The starting design is an antibody Fv, with a heavy chain (HC) and a light chain (LC), set against a mostly helical face of a CRM domain-containing protein from Zetaproteobacteria. All structures and outcomes here are a model's predictions, plausible but never measured.

Target: MALSSKERKELKARAHHLKPVIRIGQKGITENLVLETEQALDTHELIKVHIAGENGSECKASGLELARQSHAEVVDHIGKTTILYRKQQTQS

Starting design: VH: EVQLQESGAELMKPGASVKISCKATGYIPNARLYEWIKQRPGHSLEWIGEISYHRGWIYYNEKVKGKVTFTADASSNTAYMQLSSLTSEDSAVYYCARNSLDDTYWGQGTTLTVSS VL: DIELTQSPATLSVTPGDSVSLSCRASQSLDDELHWYQQKSHESPRLLIKYLTLLQSGIPSRFSGSGSGTDFTLSINSVETEDFGVYFCQQIEEKPFTFGGGTKLDIK

Backbone model:
Amino acid sequence: MALSSKERKELKARAHHLKPVIRIGQKGITENLVLETEQALDTHELIKVHIAGENGSECKASGLELARQSHAEVVDHIGKTTILYRKQQTQS
Amino acid sequence: EVQLQESGAELMKPGASVKISCKATGYIPNARLYEWIKQRPGHSLEWIGEISYHRGWIYYNEKVKGKVTFTADASSNTAYMQLSSLTSEDSAVYYCARNSLDDTYWGQGTTLTVSS
Amino acid sequence: DIELTQSPATLSVTPGDSVSLSCRASQSLDDELHWYQQKSHESPRLLIKYLTLLQSGIPSRFSGSGSGTDFTLSINSVETEDFGVYFCQQIEEKPFTFGGGTKLDIK
């Protein structure tokens, strides 16, 4: 479900104060990193991801790919940082 | 060497069901998300949907809802797609795929022919 | 569903020509577009991810560009091994639709 413009703005504001809890390192996106990211999203819903690298386009692609693998929405990309969001899904 | 191996070609009657398998051989990093793609002869590629093994998250293209069922066995690195109530419209090549930033894997395709 | 319209449907060229293949989306995309090549009787081959990221093993004569709703796959100095059908795919929102394809034929 896509985020509305209002939802996205609110999430960006909340994300400004977050510290990264997930880091994409030189090994890229590993199975364990996806698991950690999913667990972080389960706990926090909104997380900040730091991406190692010097190429901005590759860093953005890494953030988009982690979102895809973790079933998360991308809220924003700023430099080497990607903001991910996944609202908790209840089975009720 | 990493490969996605699909089950062999199938010739089926209308109304039957078929189950296509896609087995990953070798180690595939991030092998948790598999996609299925349909291609009718002379037509473009059609994204059927995806399955995430460990979470059991599944998405079906609305156009195939009720026709297709995805399952998977994480211990054997095998994904399955079952098609039910077959019609001639289901005749196509079916691909399984695993595409990520650092790797790209496609099965060889499974040709399904449904004829009366 | 996001619709992708590829043009032209067929393009006939001589090896050495430079070509551009168009993919137009029914709504704006944010770099979430991939390009594939498919030769007869083969599985599709991924060329470019996320608009501009050239995949390993793909010749540098291939490049992707565009923004908003208009995207382009460029092939600088076409070689005989390049003929086949080219597809764009959006991954902005599910279902991840493909374009209708552009067939690149040798003249």
């Amino acid at each position: 479900m896509a985020l509305s413009s209002k939802e996205r703005k609110e999430l960006k504001a909340r994300a400004h104060h977050l510290k990264p809890v997930i880091r994409i390192g030189q090994k890229g996106i590993t199975e364990n990193l996806v698991l950690e990211t999913e667990q972080a999203l389960d706990t926090h819903e909104l997380i900040k991801v730091h991406i190692a690298g010097e190429n901005g386009s590759e860093c953005k692609a890494s953030g988009l790919e982690l979102a895809r693998q973790s079933h998360a929405e991308v809220v924003d990309h700023i430099g080497k940082t990607t903001i991910l969001y996944r609202k908790q899904q209840t089975q009720s | 060497e990493v490969q996605l191996q699909e089950s062999g070609a199938e010739l089926m009657k209308p109304g039957a069901s078929v189950k296509i398998s896609c087995k990953a051989t070798g180690y595939i990093p991030n092998a948790r998300l598999y996609e299925w793609i349909k291609q009718r002869p002379g037509h473009s590629l059609e994204w059927i949907g995806e399955i995430s093994y460990h979470r059991g998250w599944i998405y079906y293209n609305e156009k195939v809802k009720g026709k297709v069922t995805f399952t998977a066995d994480a211990s054997s690195n095998t994904a399955y797609m079952q098609l039910s109530s077959l019609t001639s419209e289901d005749s196509a090549v079916y691909y399984c795929a695993r595409n990520s930033l650092d790797d790209t894997y496609w099965g060889q395709g499974t040709t399904l022919t449904v004829s009366s | 569903d996001i619709e992708l319209t590829q043009s032209p449907a067929t393009l006939s060229v001589t090896p050495g020509d430079s070509v551009s293949l168009s993919c137009r989306a029914s709504q704006s995309l944010d770099d979430e577009l991939h390009w594939y090549q498919q030769k007869s009787h083969e599985s599709p081959r991924l060329l470019i991810k996320y608009l501009t990221l050239l995949q390993s093993g793909i010749p540098s004569r291939f490049s992707g560009s565009g923004s908003g709703t208009d995207f382009t796959l460029s092939i600088n100095s076409v070689e005989t091994e390049d003929f086949g059908v080219y597809f764009c795919q959006q991954i902005e929102e599910k279902p991840f639709t493909f374009g209708g394809g552009t067939k690149l034929d040798i003249k």

Numbering runs sequentially along each chain, and residues without an HC or LC label are the target's. The helix carrying K60 to Q69 lies against both chains. LC D30 and LC D31 pair with K60, LC Y50 covers A61, L64 and E65, and HC E35 and HC E50 form salt bridges with R68. Other HC loop residues reach I29 to D42, H71 and R86.

If S to D at HC position 100 is applied, predicted binding falls sharply. Either residue only grazes E65, but aspartate brings a negative charge near that glutamate, so repulsion is a plausible cause.

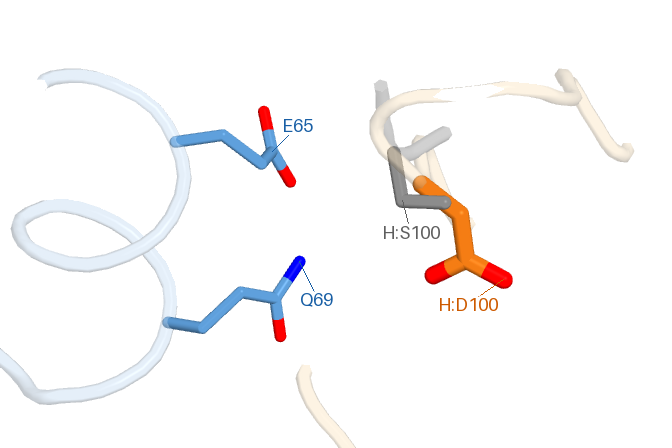
S to D at HC position 100 near E65 and Q69, with the old side chain gray, the new one orange and target residues blue. Throughout, dashed lines are the polar contacts of just the one model drawn; the discussion ignores those that don't recur across predictions.

Grafting Y to L at LC position 50 and L to F at LC position 53 onto the starting design greatly loosens its modelled grip. No reliable pose emerges. Leucine cannot supply the tyrosine's hydrogen bond to E65, though either replacement could be responsible.

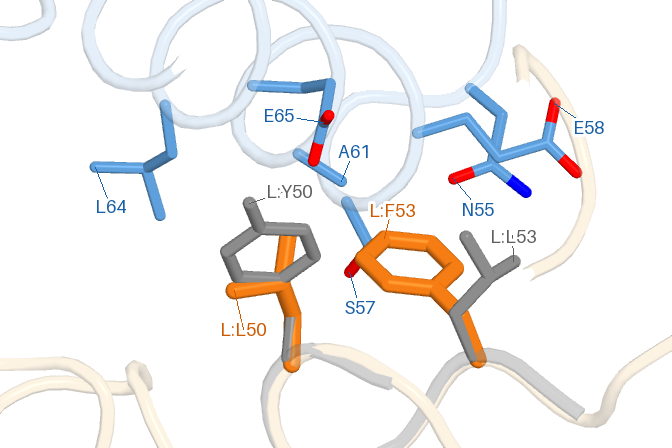
Y to L at LC position 50 and L to F at LC position 53, overlaid on the earlier pose near E58, A61 and E65.

The candidate with L to G at HC position 33, E to D at HC position 50 and R to K at HC position 55 is predicted to perform far worse. The model cannot place it confidently. Glycine removes the side chain resting on R68 and Q69, and the other replacements keep their charges but shorten their reach.

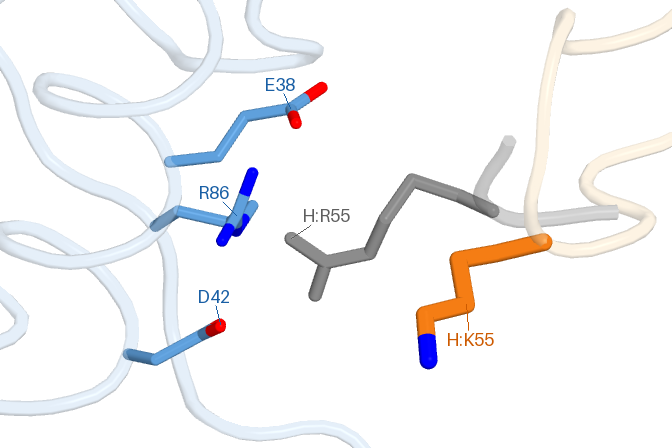
R to K at HC position 55, overlaid on the earlier pose near E38, D42 and R86.

A candidate with A to G at HC position 31 and N to I at HC position 99 is predicted to bind more avidly. Neither site makes much contact, but HC L101 gains packing on I29 and T30 while HC N30 lets go of I29. The benefit may come from the loops resettling. Both replacements carry forward in the best design so far.

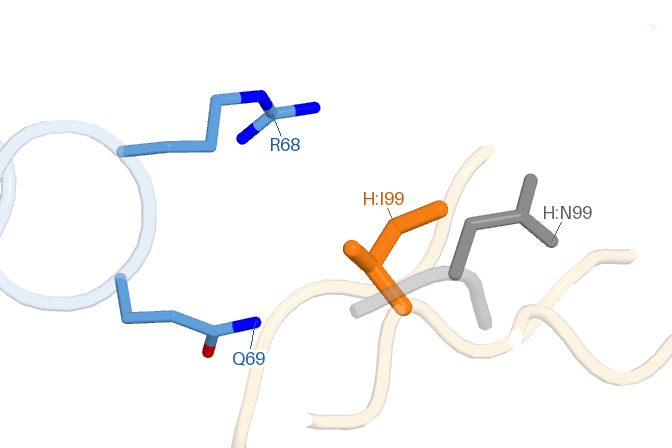
N to I at HC position 99 near R68 and Q69, with the old binder overlaid on the new pose.

Once S to P at HC position 100, L to R at HC position 101 and E to I at LC position 32 are in the sequence, predicted affinity is much lower. The arginine hydrogen-bonds to S62 but keeps only I29 from the leucine's broad packing, and LC Y50 stops packing on E65. Proline may also constrain the loop.

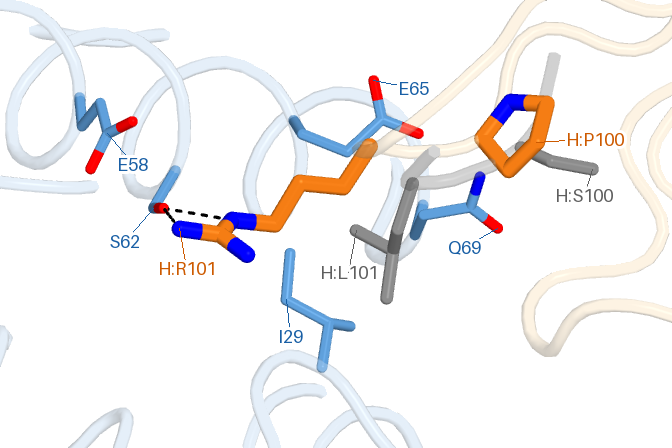
S to P at HC position 100 and L to R at HC position 101 near I29, S62 and E65, with the old binder overlaid on the new pose.

Together, P to R at HC position 29 and R to F at HC position 55 make the design bind far worse in the model. The old residues packed on E31 and paired with D42, respectively. Without a dependable new pose, the cause stays open.

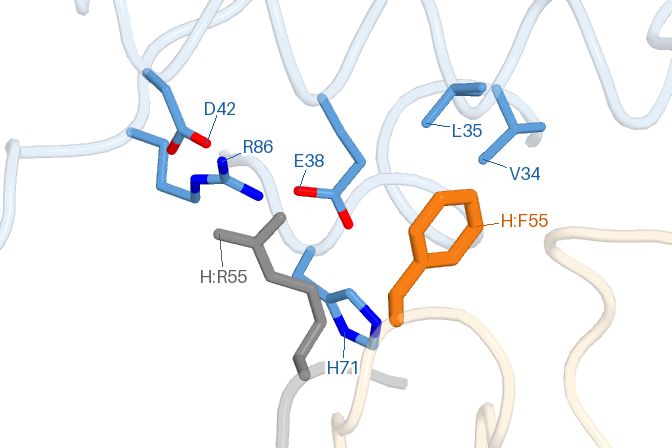
R to F at HC position 55 near E38, D42 and R86.

If Y to R at LC position 50 is applied, expected binding drops steeply, and no convincing pose remains. Arginine could in principle pair with E65, but this lone replacement suggests that the site needs tyrosine's combination of a flat ring over A61 and L64 and a hydrogen-bonding tip.

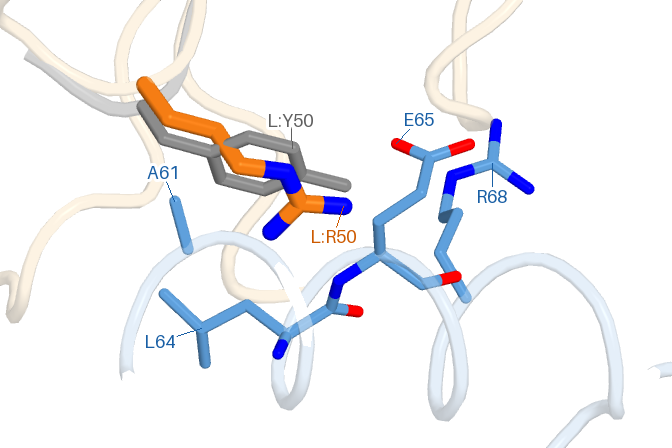
Y to R at LC position 50, overlaid on the earlier pose near A61, L64 and E65.

Grafting I to V at HC position 99, D to T at LC position 30 and F to P at LC position 96 onto the best design so far loosens its predicted grip. Valine gains contact with R68 and Q69. However, threonine gives up the K60 salt bridge and proline removes the ring against R68, losses that may outweigh the gain.

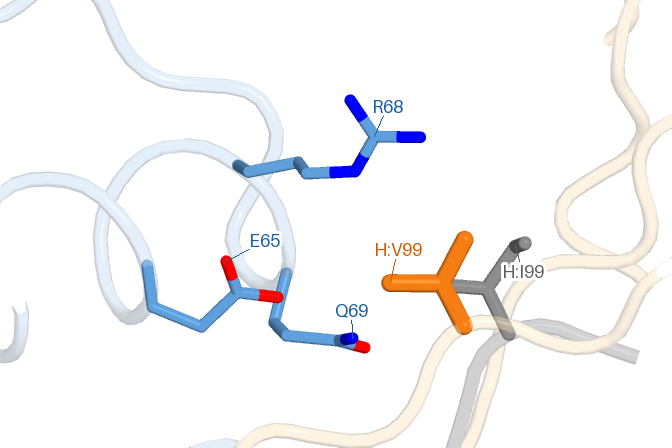
I to V at HC position 99 near E65, R68 and Q69.

The candidate with P to D at HC position 29, L to E at HC position 101 and Y to W at LC position 50 performs far worse in the model, with no trustworthy pose. Two new acids replace nonpolar residues that touched E31, inviting repulsion, and tryptophan is bulkier than tyrosine and lacks its hydroxyl.

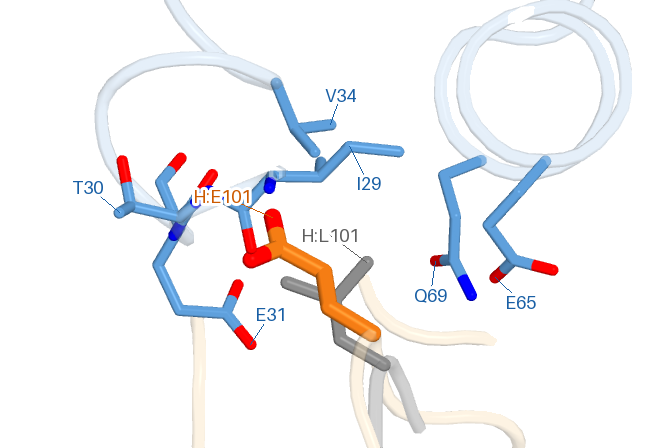
L to E at HC position 101, overlaid on the earlier pose near I29, E31 and V34.

The candidate with D to V at LC position 31 is expected to bind more avidly than the best design so far. Valine gives up a salt bridge to K60 but still packs against it, and HC L101 regains A61 and S62. Nonpolar contact with the lysine's hydrocarbon stem may suit this spot, especially as LC D30 already offers an opposite charge. This replacement is kept.

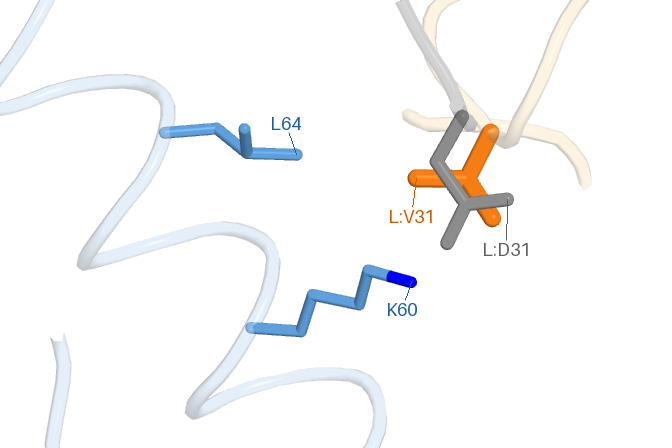
D to V at LC position 31 beside K60 and L64.

Once G to R at HC position 31 and E to F at LC position 32 are in place, computed affinity is much lower. Arginine finds no steady partner where glycine skimmed the target. Phenylalanine adds K60 to the existing L64 contact, but LC L53 leaves S57 and E58. The extra bulk may disturb the fit.

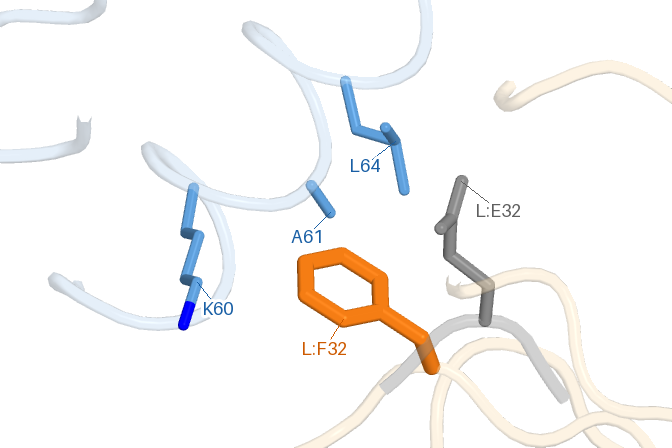
E to F at LC position 32 near K60, A61 and L64.

Together, N to G at HC position 30, E to R at LC position 32 and F to Y at LC position 96 make the design bind better in the model. Glycine trades side-chain packing on I29 for a hydrogen bond between backbones, and the backbone of HC G31 now bonds to Q69, suggesting a snugger loop. The LC sites keep packing on L64 and R68, while HC E50 loses its salt bridge. No replacement can be credited alone, and all three carry forward.

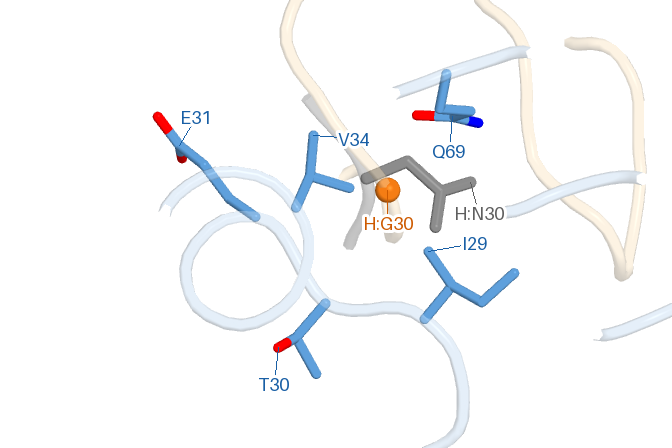
N to G at HC position 30 near I29, T30 and Q69.

If W to I at HC position 57, R to A at LC position 32 and K to H at LC position 94 are applied, predicted binding goes down. The smaller side chains lose R86 and most of the contact with L64, and histidine finds no partner. The pose shifts, breaking the backbone bond to I29 and the salt bridge from HC R32 to E31.

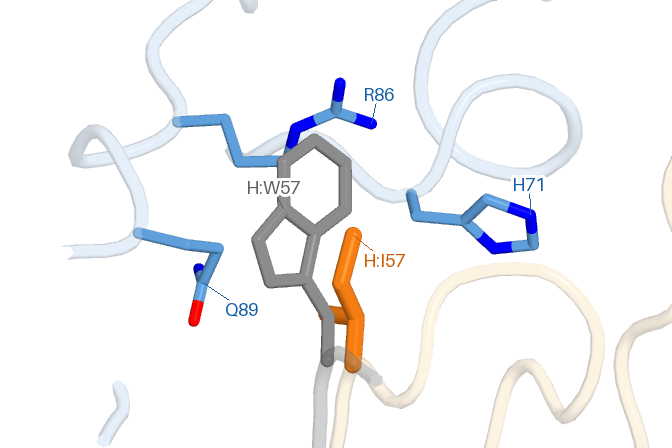
W to I at HC position 57 near H71 and R86, with the old binder overlaid on the new pose.

Grafting Y to K at HC position 27 and G to N at HC position 31 onto the best design so far weakens its modelled grip. Lysine makes no steady contact. Asparagine packs on V34 and bonds to Q69, but its neighbors lose I29 and E31, so a side chain here may push the loop out of place.

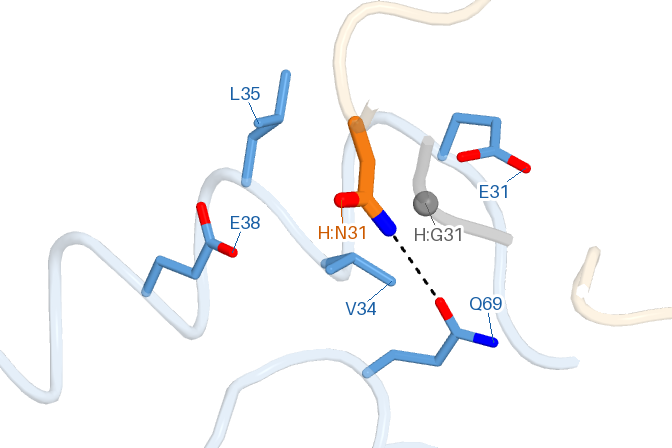
G to N at HC position 31 near E31, V34 and Q69.

The candidate with P to K at HC position 29 and I to L at LC position 91 is expected to perform worse. Leucine adds packing on R68, while lysine only brushes K27 and I29. Both HC G30 and HC G31 lose their backbone bonds, perhaps because proline held the loop in shape.

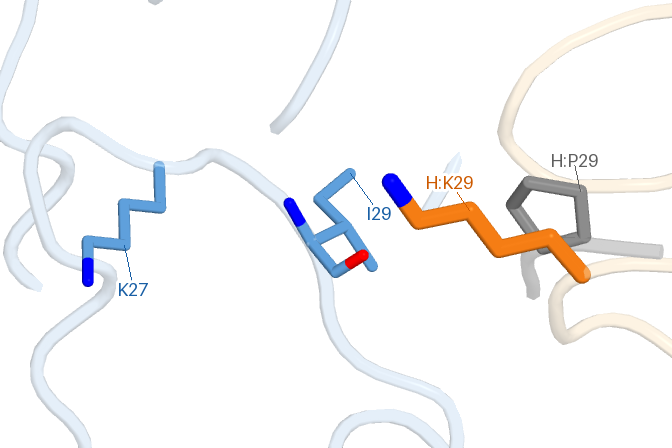
P to K at HC position 29 near K27 and I29.

The candidate with Y to W at HC position 27 is predicted to bind about as well as the best design so far. Tyrosine only skims T30 and tryptophan makes no lasting contact, so little is at stake. Tyrosine stays.

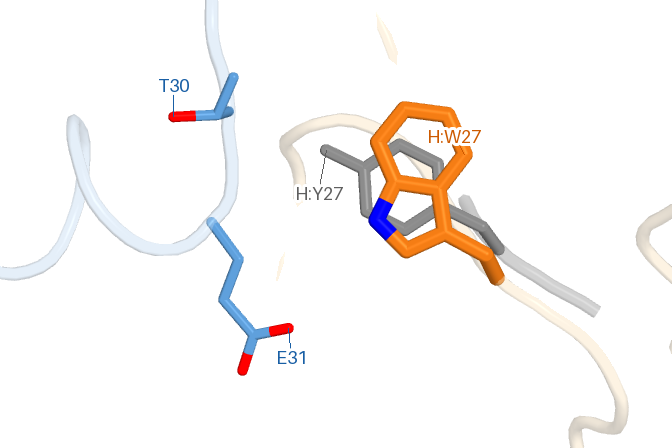
Y to W at HC position 27 near T30 and E31.

Once R to L at HC position 55 is in the sequence, predicted affinity is essentially unchanged. Salt bridges to E38 and D42 vanish, but so does a like charge beside R86, and leucine packs on L35 and E38. These effects may cancel. Arginine stays, although its charge appears dispensable.

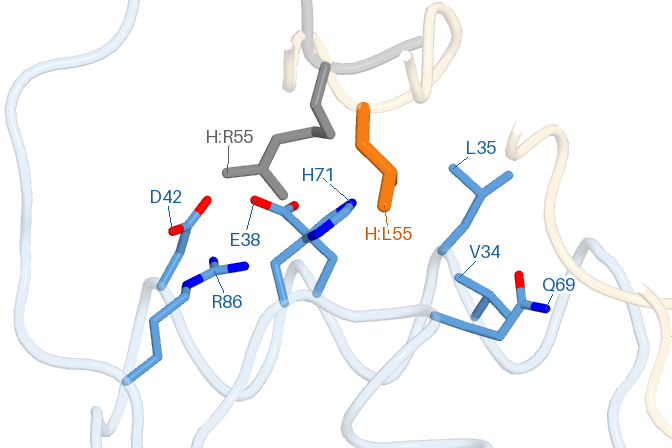
R to L at HC position 55 near L35, E38, D42 and R86.

Together, R to K at HC position 32, Y to Q at LC position 50 and L to F at LC position 53 make the design bind far worse in the model. Lysine preserves the E31 salt bridge, and phenylalanine trades E58 for A61. Glutamine still touches A61 and L64 but loses E65, making it a likely, though unproven, culprit.

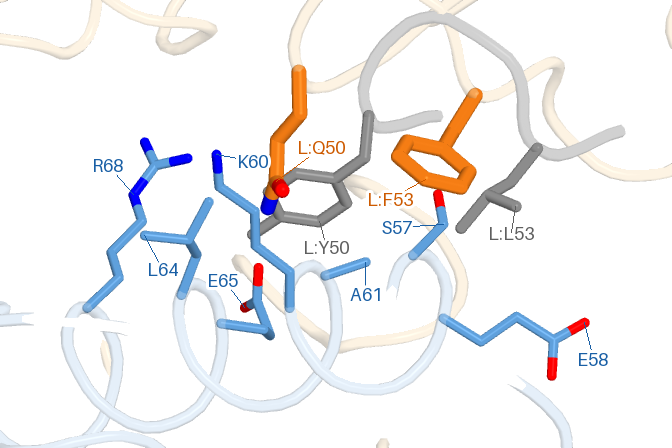
Y to Q at LC position 50 and L to F at LC position 53 near E58, A61, L64 and E65.

The best design overall carries HC G30, G31 and I99 and LC V31, R32 and Y96, and is predicted to bind far better than the start, with a confidently modelled interface.

Final design: VH: EVQLQESGAELMKPGASVKISCKATGYIPGGRLYEWIKQRPGHSLEWIGEISYHRGWIYYNEKVKGKVTFTADASSNTAYMQLSSLTSEDSAVYYCARISLDDTYWGQGTTLTVSS VL: DIELTQSPATLSVTPGDSVSLSCRASQSLDVRLHWYQQKSHESPRLLIKYLTLLQSGIPSRFSGSGSGTDFTLSINSVETEDFGVYFCQQIEEKPYTFGGGTKLDIK

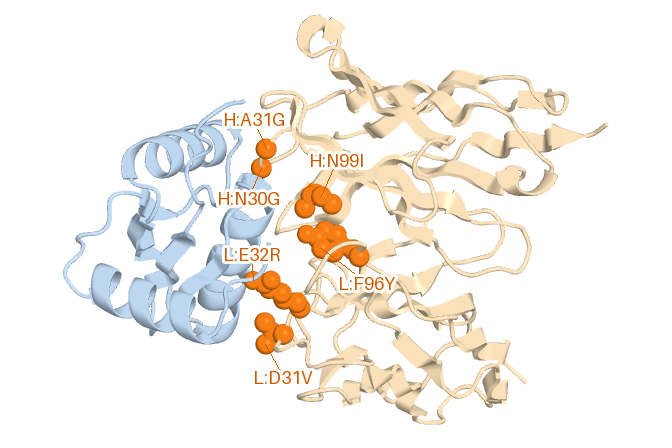
The final complex, with the target pale blue, the binder pale orange and side chains that differ from the start as orange spheres.

The predictions favor a binder that holds the target's K60 to Q69 helix closely. Tyrosine at LC position 50 is the clearest preference, since every candidate lacking it fares much worse. Nearby, the best design uses nonpolar HC L101 on A61, S62 and E65, and meets K60 with acidic LC D30 and nonpolar LC V31. It flanks R68 with acidic HC E35, branched HC I99 and aromatic LC Y96. Beyond this core, the models favor glycines at HC positions 30 and 31 for backbone bonds to I29 and Q69, a basic HC R32 facing E31, and the broad ring of HC W57 over H71 and R86, though this evidence comes from combined replacements. HC position 55 accepts arginine or leucine. The predictions argue against an acid at HC position 100 and, less directly, against charge at HC positions 29 and 101 or bulk at HC position 31.